The target is the HTH merR-type domain-containing protein, and the binder is a nanobody, with each chain numbered straight through from its first residue.

Target: MTQTTSSPASAPHSEAHRDGPLPRQRRTYTIGELAKMFEVTNRTIRFYEQEGLLAPERRGQTRIYSEKDRVRLKLTLRGKRLGFSLAEIREVVMMYDAMPDGNRRQLKRLLEILANKRADLEQQLEDIRLMQLDIDDVERRARDVLASLGDEAND

Starting nanobody: QVQLQESGGGLVQAGGSLRLSCAASGNTYNIDFVGWYRQAPGKEREFVAGILLDMFTLYADSVKGRFTISRDNAKNTVYLQMNSLKPEDTAVYYCAVSIFGGGSPGGVTDYWGQGTQVTVSS

The predicted pose of the binder on its target:
């Protein structure tokens, strides 16, 4: 219930800007390392590779995942958690692939995608509320019928 | 669980440079936002620079072209390179991270460092 002060997440500026040289670190990962890192199975990671969301390099029979693949997997799992379809997840991953240091227009596009998902979730909440009302109606009738049967004298 | 420790602050003359470091411990690969904020005496904390979703590198207008944020995931460290420093950059600089939805229903988990003082003399 208690919420923390969320200054870091709630106040980013909208302008994207790239400055300075990129780090030269070339971290790679095995499938087991990624699976442990994100608490998923190897099968899940292979599924996302099959769907074109990950692009590991092959070294013999071993898949070698890049830092870009780590980011792609992270974005995929965040989208899955929010209820995005694979098509919607692919759009976000494609934004990352196209411009790793995104710009203002890409940030606005991300906000549009999130707004559309929020609207979908609000509709789902309304549908659930209506289902709860339907359950209430069925329960009311069932209790009325039970009461009209009178005492359970033979119980 | 993320713990943050800033370092690299100090006293520098105007026009000089400093490099702040923020060492993170814990599962830093799940961080959704990492950034630097600063607070000058008598002022509210303000955003300086950040990396959102590993997709967007963002800067406050007042520091664009002078400051560069970078991240070394192998060392779990975030850097802020501050060049062409001005007296108005004098502040306590805080490293902060956010994990969206991490462990709490509908919640954002924020972690803050203790801060490091940067003082720019004229």
């Amino acid at each position: 219930m208690t919420q923390t002060t969320s200054s870091p997440a709630s106040a980013p500026h909208s302008e994207a800007h790239r400055d300075g040289p990129l780090p030269r670190q070339r971290r790679t990962y095995t499938i087991g390392e990624l699976a442990k890192m994100f608490e998923v199975t190897n099968r899940t990671i292979r599924f996302y590779e099959q769907e074109g969301l990950l692009a590991p390099e092959r070294r013999g029979q071993t898949r070698i995942y890049s830092e870009k693949d780590r980011v792609r997997l992270k974005l995929t799992l965040r989208g899955k958690r929010l209820g995005f379809s694979l098509a919607e997840i692919r759009e976000v991953v494609m934004m990352y692939d196209a411009m790793p240091d995104g710009n203002r227009r890409q940030l606005k596009r991300l906000l549009e995608i999130l707004a559309n998902k929020r609207a979908d979730l609000e509709q789902q909440l309304e549908d659930i509320r209506l289902m709860q009302l339907d359950i209430d109606d069925v329960e009311r009738r069932a209790r009325d019928v039970l009461a009209s049967l009178g005492d359970e004298a033979n119980d | 669980q993320v713990q943050l420790q800033e370092s690299g602050g100090g006293l520098v003359q105007a026009g000089g440079s400093l490099r702040l470091s923020c060492a993170a411990s814990g599962n830093t690969y799940n961080i959704d936002f990492v950034g630097w904020y600063r607070q000058a005496p008598g002022k509210e904390r303000e955003f300086v620079a950040g990396i959102l979703l590993d997709m967007f590198t963002l800067y406050a207008d007042s520091v664009k072209g002078r400051f560069t944020i970078s991240r070394d995931n192998a060392k779990n460290t975030v850097y802020l390179q501050m060049n062409s420093l001005k007296p108005e950059d004098t502040a306590v600089y805080y490293c902060a991270v956010s994990i969206f939805g991490g462990g709490s229903p509908g919640g954002v988990t924020d972690y803050w460092g203790q801060g490091t003082q940067v003082t720019v003399s004229s």

Nothing here has been tested at the bench: the structures, the contacts and every effect on binding are a model's predictions.

## Design 1: D54Y, T57I

Checked in silico, D54Y with T57I looks like a large binder downgrade. Both residues sit in CDR2. In the start, D54 forms salt bridges with the target's R70 and K74 and rests against its V71, while T57 hydrogen-bonds to the target's D101. With the swaps, the model can't settle on a pose, so we have no new contacts to read. A likely reason is charge: tyrosine can't replace an acid between two basic residues.

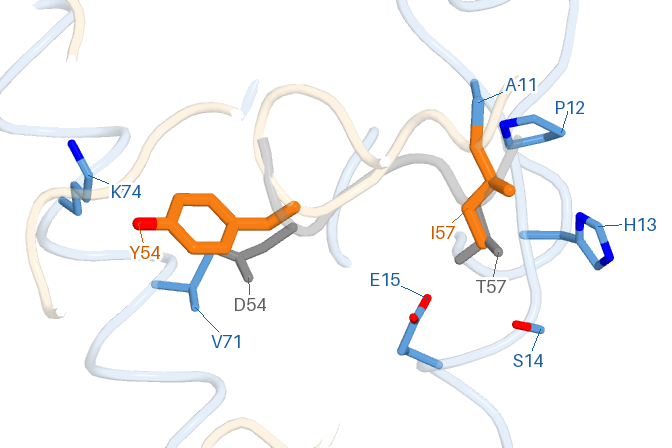
Close-up of D54Y and T57I, with the old side chains in gray, the new ones in orange and target residues, including V71 and K74, in blue. Throughout, dashed lines are the polar contacts of just the one model drawn; some don't hold up in repeat predictions, and the text doesn't count them.

## Design 2: N30T, I31L, F33M, D110R

With N30T, I31L, F33M and D110R in place, predicted binding falls, and by a lot. The first three are in CDR1, the fourth in CDR3. N30 and I31 hold the target's R78 and K74 through backbone hydrogen bonds; F33 and D110 have no steady contact with the target. Again the model finds no pose it trusts. The contacts don't explain the drop, since a side-chain swap needn't break a backbone bond. We go back to the start.

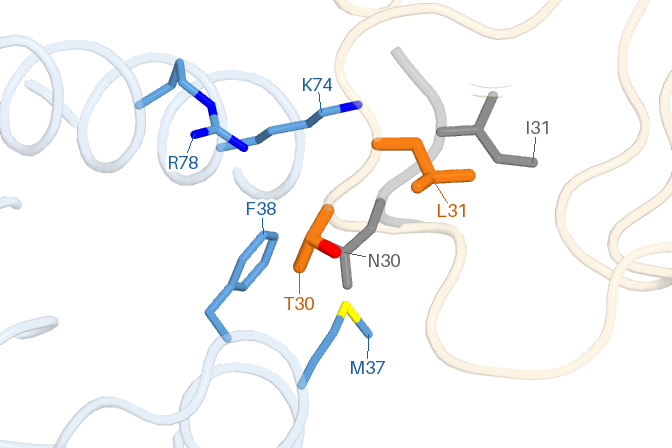
Close-up of N30T and I31L, with the target's M37, F38, K74 and R78.

## Design 3: F33L, M55F, Y59M, G101Y

The change is F33L, M55F, Y59M and G101Y together; the predicted effect on the binder's hold on the target is tighter. In CDR2, M55 already sits on the target's L75, M95 and Y96; F55 keeps those, leaves V92, and adds P100 and G102. M59 gains a backbone hydrogen bond to the target's R104. In CDR3, G101 hardly met the target, while Y101 lies against its R78 and R81. L33 still has no steady contact. My inference is that the added aromatic surface helps, though four swaps share the credit. All four carry forward in the best design so far.

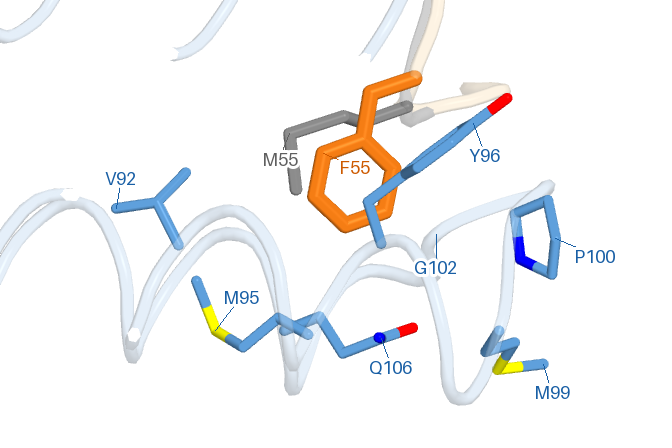
Close-up of M55F, with the target's V92, M95, Y96, M99, P100, G102 and Q106.

## Design 4: N30I, L53I, T57Y, Y101Q

In the presence of N30I, L53I, T57Y and Y101Q, binding to the target appears diminished in the model. Much of the interface survives: I30 makes a backbone hydrogen bond to the target's R78, I53 stays on its L75, and Q101 still touches R78 and R81. At 57, the backbone bond with the target's G102 gives way to Y57 resting on D101. That lost bond may matter, but the contacts explain the result only weakly. The best design so far stays as it was.

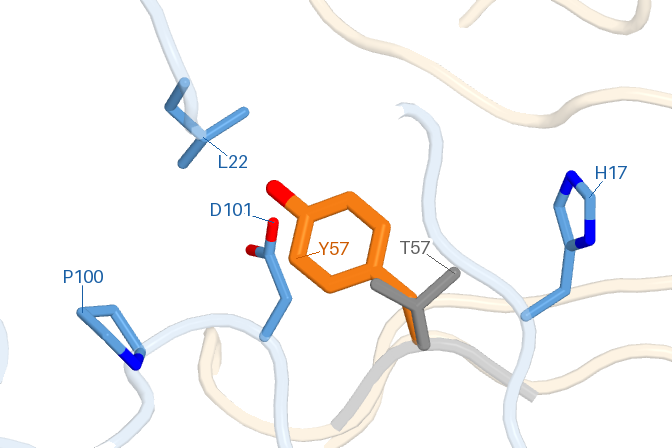
Close-up of T57Y, the old binder laid onto the new pose, with the target's H17, L22, P100 and D101.

## Design 5: N30D, L53I, F55Y, Y101H

Checked in silico, N30D, L53I, F55Y and Y101H look like a large binder downgrade. Yet Y55 looks good on paper: it keeps every contact F55 had, and its side chain adds hydrogen bonds to the backbone of the target's M95 and Y96. D30 gains a backbone bond to R78, and I53 touches K74 as well as L75. The visible loss is in CDR3, where H101 leaves the target's R78 and only grazes R81. Histidine's smaller ring may cover less of that pair. None of the four is kept.

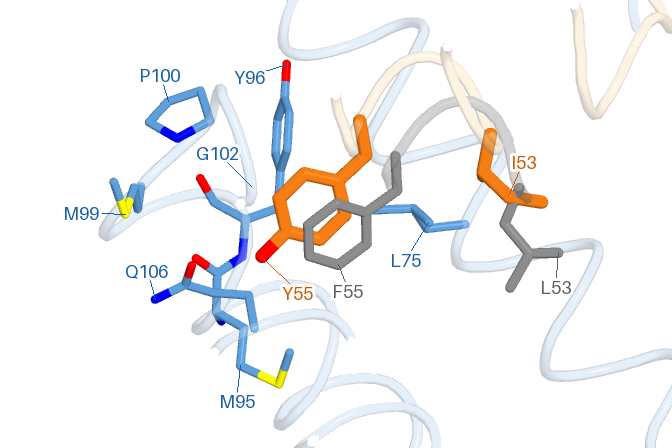
Close-up of F55Y and L53I, with the target's L75, M95, Y96, M99, P100, G102 and Q106.

## Design 6: D32Q, D54E, F55Q, Y101W

With D32Q, D54E, F55Q and Y101W in place, predicted binding falls sharply. This touches all three loops. Before the swaps, D32 pairs its charge with the target's R78, D54 does the same with R70 and K74, F55 covers L75, M95, Y96 and P100, and Y101 lies on R78 and R81. Afterwards the pose is too uncertain to read. One plausible cause is D32Q: glutamine is neutral, so the salt bridge to R78 can't form. The best design so far is unchanged.

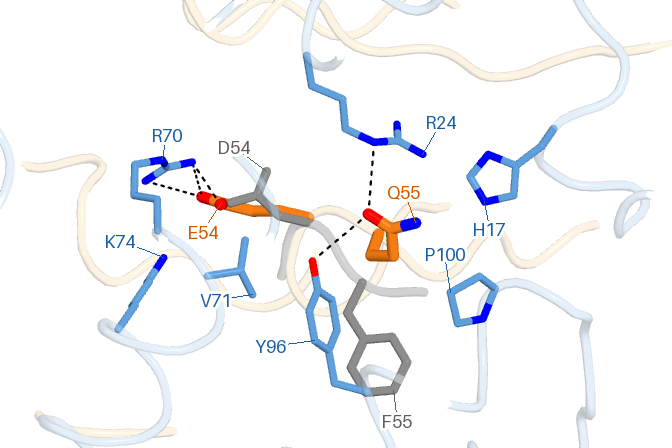
Close-up of F55Q and D54E, with the target's H17, R24, R70, V71, K74, Y96 and P100.

## Design 7: F56I, Y101F

The change is F56I with Y101F; the predicted effect on the binder's hold on the target is tighter. In CDR2, F56 touches the target's G102, Q106, L107 and L110. I56 is smaller, keeps Q106 and L107, and picks up N103. In CDR3, F101 stays on R78 and R81 and adds L82. Losing tyrosine's hydroxyl probably suits that greasy leucine, though the swaps came as a pair and the whole pose shifts. N30 also gains a side-chain hydrogen bond to R78. Both swaps carry forward.

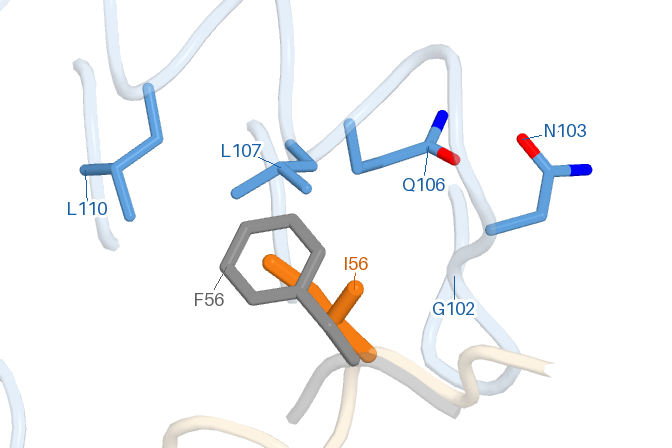
Close-up of F56I, with the target's G102, N103, Q106, L107 and L110.

## Design 8: D54S, F55R, T57S, F101D

In the presence of D54S, F55R, T57S and F101D, binding to the target appears greatly diminished in the model. What's at stake is D54's salt bridges to the target's R70 and K74, F55's greasy contacts, T57's backbone bond with G102, and F101's place on R78, R81 and L82. No trustworthy pose comes back. A likely contributor is F55R, which puts a charge where a ring had met L75, M95, Y96 and P100. The best design so far holds.

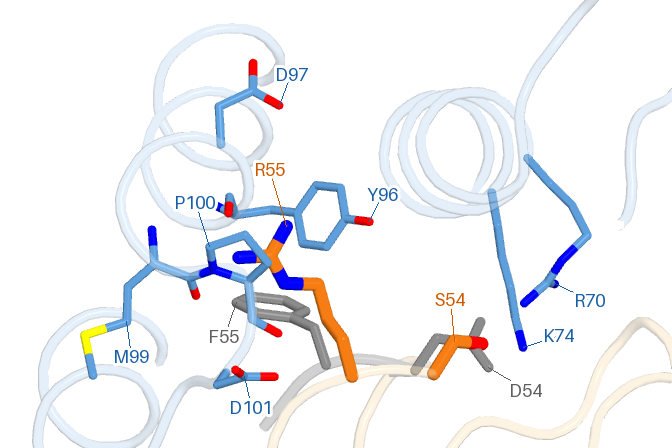
Close-up of F55R and D54S, the variant laid onto the earlier design's pose, with the target's R70, K74, Y96, D97, M99, P100 and D101.

## Design 9: Y29M, L58Y

Checked in silico, Y29M with L58Y looks like a large binder downgrade. In CDR1, the Y29 side chain hydrogen-bonds to the backbone of the target's M37, and its own backbone bonds to K74. M29 still touches M37, and R70 too, but both bonds are gone; methionine has no hydroxyl, which probably accounts for the first. In CDR2, L58 leaves the target's L107, and Y58 only brushes R104. Nearby, I56 loses N103 and Q106, and M59 loses its bond to R104. Neither swap is kept.

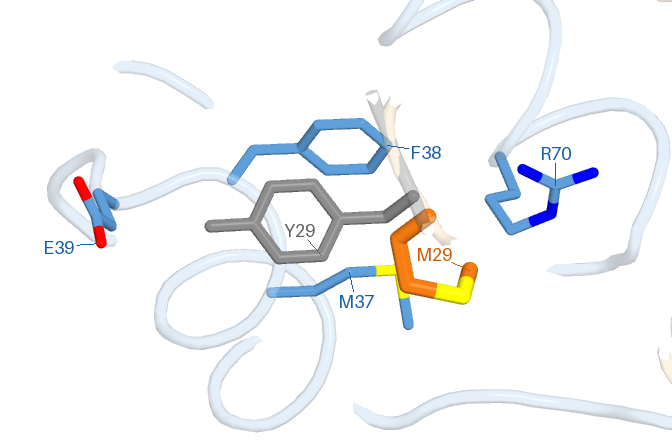
Close-up of Y29M, with the target's M37, F38, E39 and R70.

## Design 10: D54E, I56F, I99T, F101R

With D54E, I56F, I99T and F101R in place, predicted binding falls a long way. E54 isn't obviously at fault: it keeps the salt bridges to the target's R70 and K74. F56 trades N103 for L110, and position 99 has no steady contact either way. The big change is at 101, where F101 covered R78, R81 and L82 and R101 just skims R81. Arginine facing two arginines likely meets repulsion. Backbone bonds from T57 and M59 disappear as well. We stay with the best design so far.

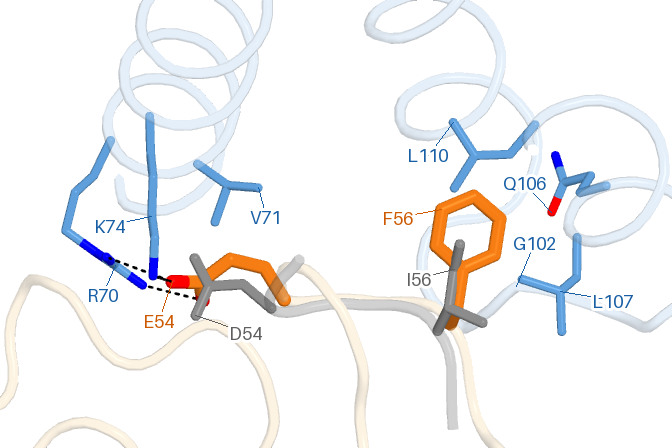
Close-up of I56F and D54E, with the target's R70, V71, K74, G102, Q106, L107 and L110.

## Design 11: I31D, D32E, L52F, M59W

The change is I31D, D32E, L52F and M59W; the predicted effect on the binder's hold on the target is much looser. Beforehand, I31 and M59 make backbone hydrogen bonds to the target's K74 and R104, D32 pairs with R78, and L52 lightly touches L107 and L110. The model offers no reliable pose for the variant. D32E keeps its charge, so bulk is a better guess: the larger rings at 52 and 59 may not fit. All four swaps are dropped.

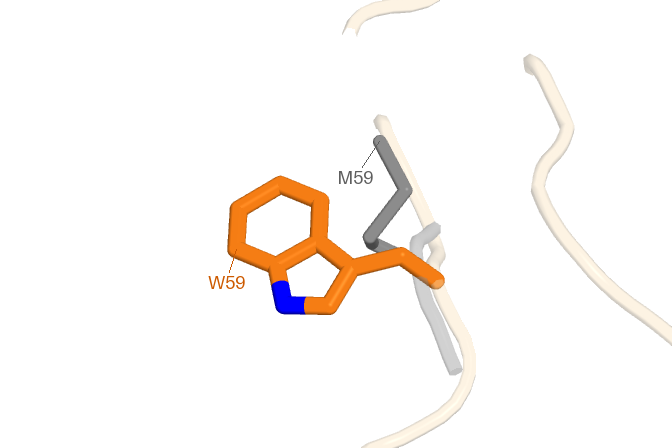
Close-up of M59W, the variant laid onto the earlier design's pose, with no target residue close enough to be drawn.

## Design 12: D54Q, F101W

In the presence of D54Q and F101W, binding to the target appears greatly diminished in the model. W101 keeps all of F101's contacts: the target's R78, R81 and L82. Q54, though, has only a hydrogen bond to R70 where D54 had salt bridges to R70 and K74. Losing that negative charge is the likelier problem, but the pair was never split. The binder's K64 also ends up near the target's R104, like charge to like. The best design so far is still the one to beat.

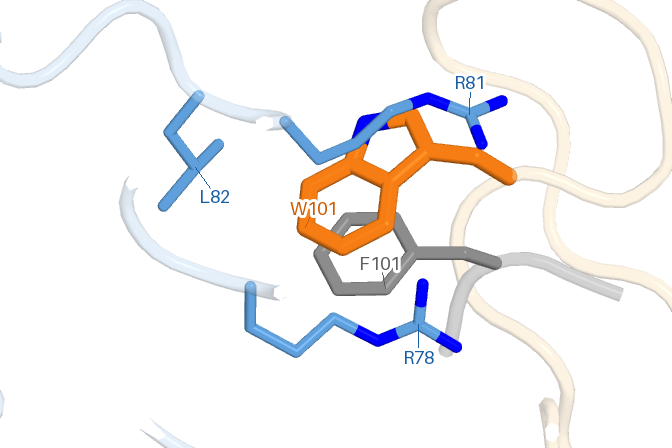
Close-up of F101W, with the target's R78, R81 and L82.

## Design 13: Y29V, L52Y, F55I, T57S

Checked in silico, Y29V, L52Y, F55I and T57S look like a large binder downgrade. Y29 had bonded to the target's M37 and K74, F55 had covered L75, M95, Y96 and P100, and T57 had bonded to G102 through its backbone. The variant's pose can't be trusted, so its contacts stay unknown. Isoleucine is greasy but has no ring, which may leave that patch less well covered. Nothing carries forward.

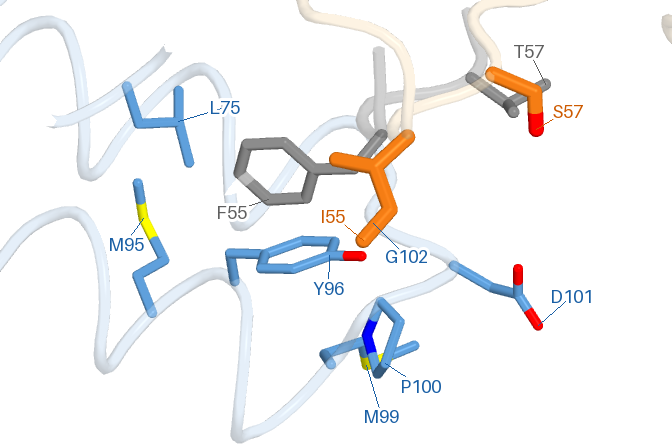
Close-up of F55I and T57S, the variant laid onto the earlier design's pose, with the target's L75, M95, Y96, M99, P100, D101 and G102.

## Design 14: D54E, F55M, T57R, F101R

With D54E, F55M, T57R and F101R in place, predicted binding falls steeply. There are real gains: R57 forms a salt bridge with the target's D101, and E54 keeps those to R70 and K74. But M55 gives up L75 and P100, and R101 is left with one backbone bond to R81. As before, arginine at 101 probably suffers beside the target's own arginines. The new salt bridge doesn't rescue the design, and the best so far stands.

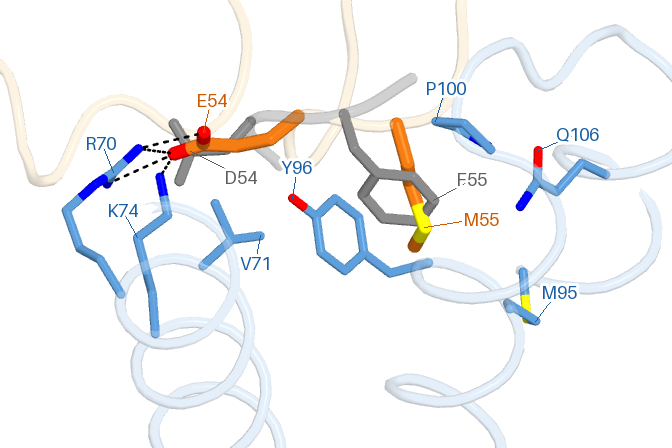
Close-up of F55M and D54E, with the target's R70, V71, K74, M95, Y96, P100 and Q106.

## Design 15: Y29E, L52R, L53I, F55L

The change is Y29E, L52R, L53I and F55L; the predicted effect on the binder's hold on the target is much looser. Y29's bonds to M37 and K74, L53's contact with L75 and F55's broad greasy cover are all put at risk, and no dependable pose comes back. L52R is one suspect, since it brings a charge toward the target's L107 and L110. These swaps are dropped too.

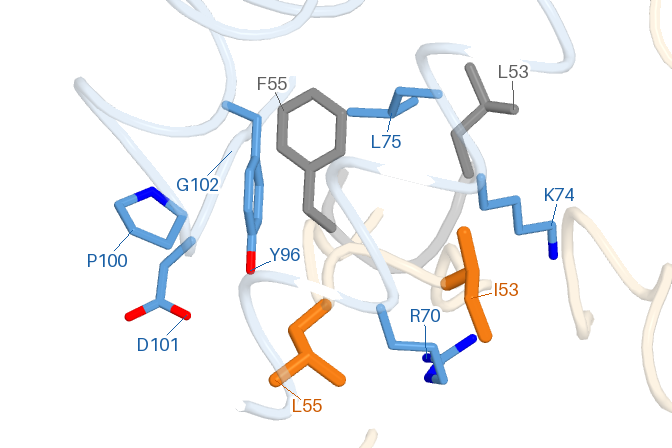
Close-up of F55L and L53I, the variant laid onto the earlier design's pose, with the target's R70, K74, L75, Y96, P100, D101 and G102.

## Where we end up

The best design overall is Design 7, predicted to bind far better than the start. It carries F33L, M55F, F56I, Y59M and G101F.

Final nanobody: QVQLQESGGGLVQAGGSLRLSCAASGNTYNIDLVGWYRQAPGKEREFVAGILLDFITLMADSVKGRFTISRDNAKNTVYLQMNSLKPEDTAVYYCAVSIFFGGSPGGVTDYWGQGTQVTVSS

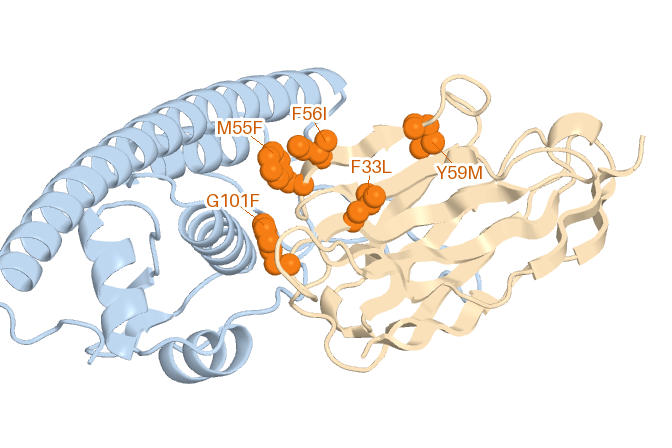
The whole final complex, target in pale blue and binder in pale orange, with the side chains that differ from the start as orange spheres.

So what does this target seem to want? The predictions favor acids facing its basic helix residues: D32 toward R78, and D54 toward R70 and K74. Neutral swaps at either always came with large losses. Glutamate at 54 keeps the salt bridges, but it was only tried alongside other changes, so it remains unsettled.

They favor phenylalanine at 55, over L75, M95, Y96 and P100; other residues tried there did worse, always in company. At 101 they favor a flat ring, tyrosine or better phenylalanine, against R78 and R81. Avoid arginine there, and treat tryptophan as unproven. Isoleucine suits 56, next to L107.

Keep Y29 for its bonds to M37 and K74, and leave T57 alone, since every design that changed it did worse. M59 looks useful for its backbone bond to R104. Most swaps came in groups, so these are leanings, and whether any of these designs really binds is still unknown.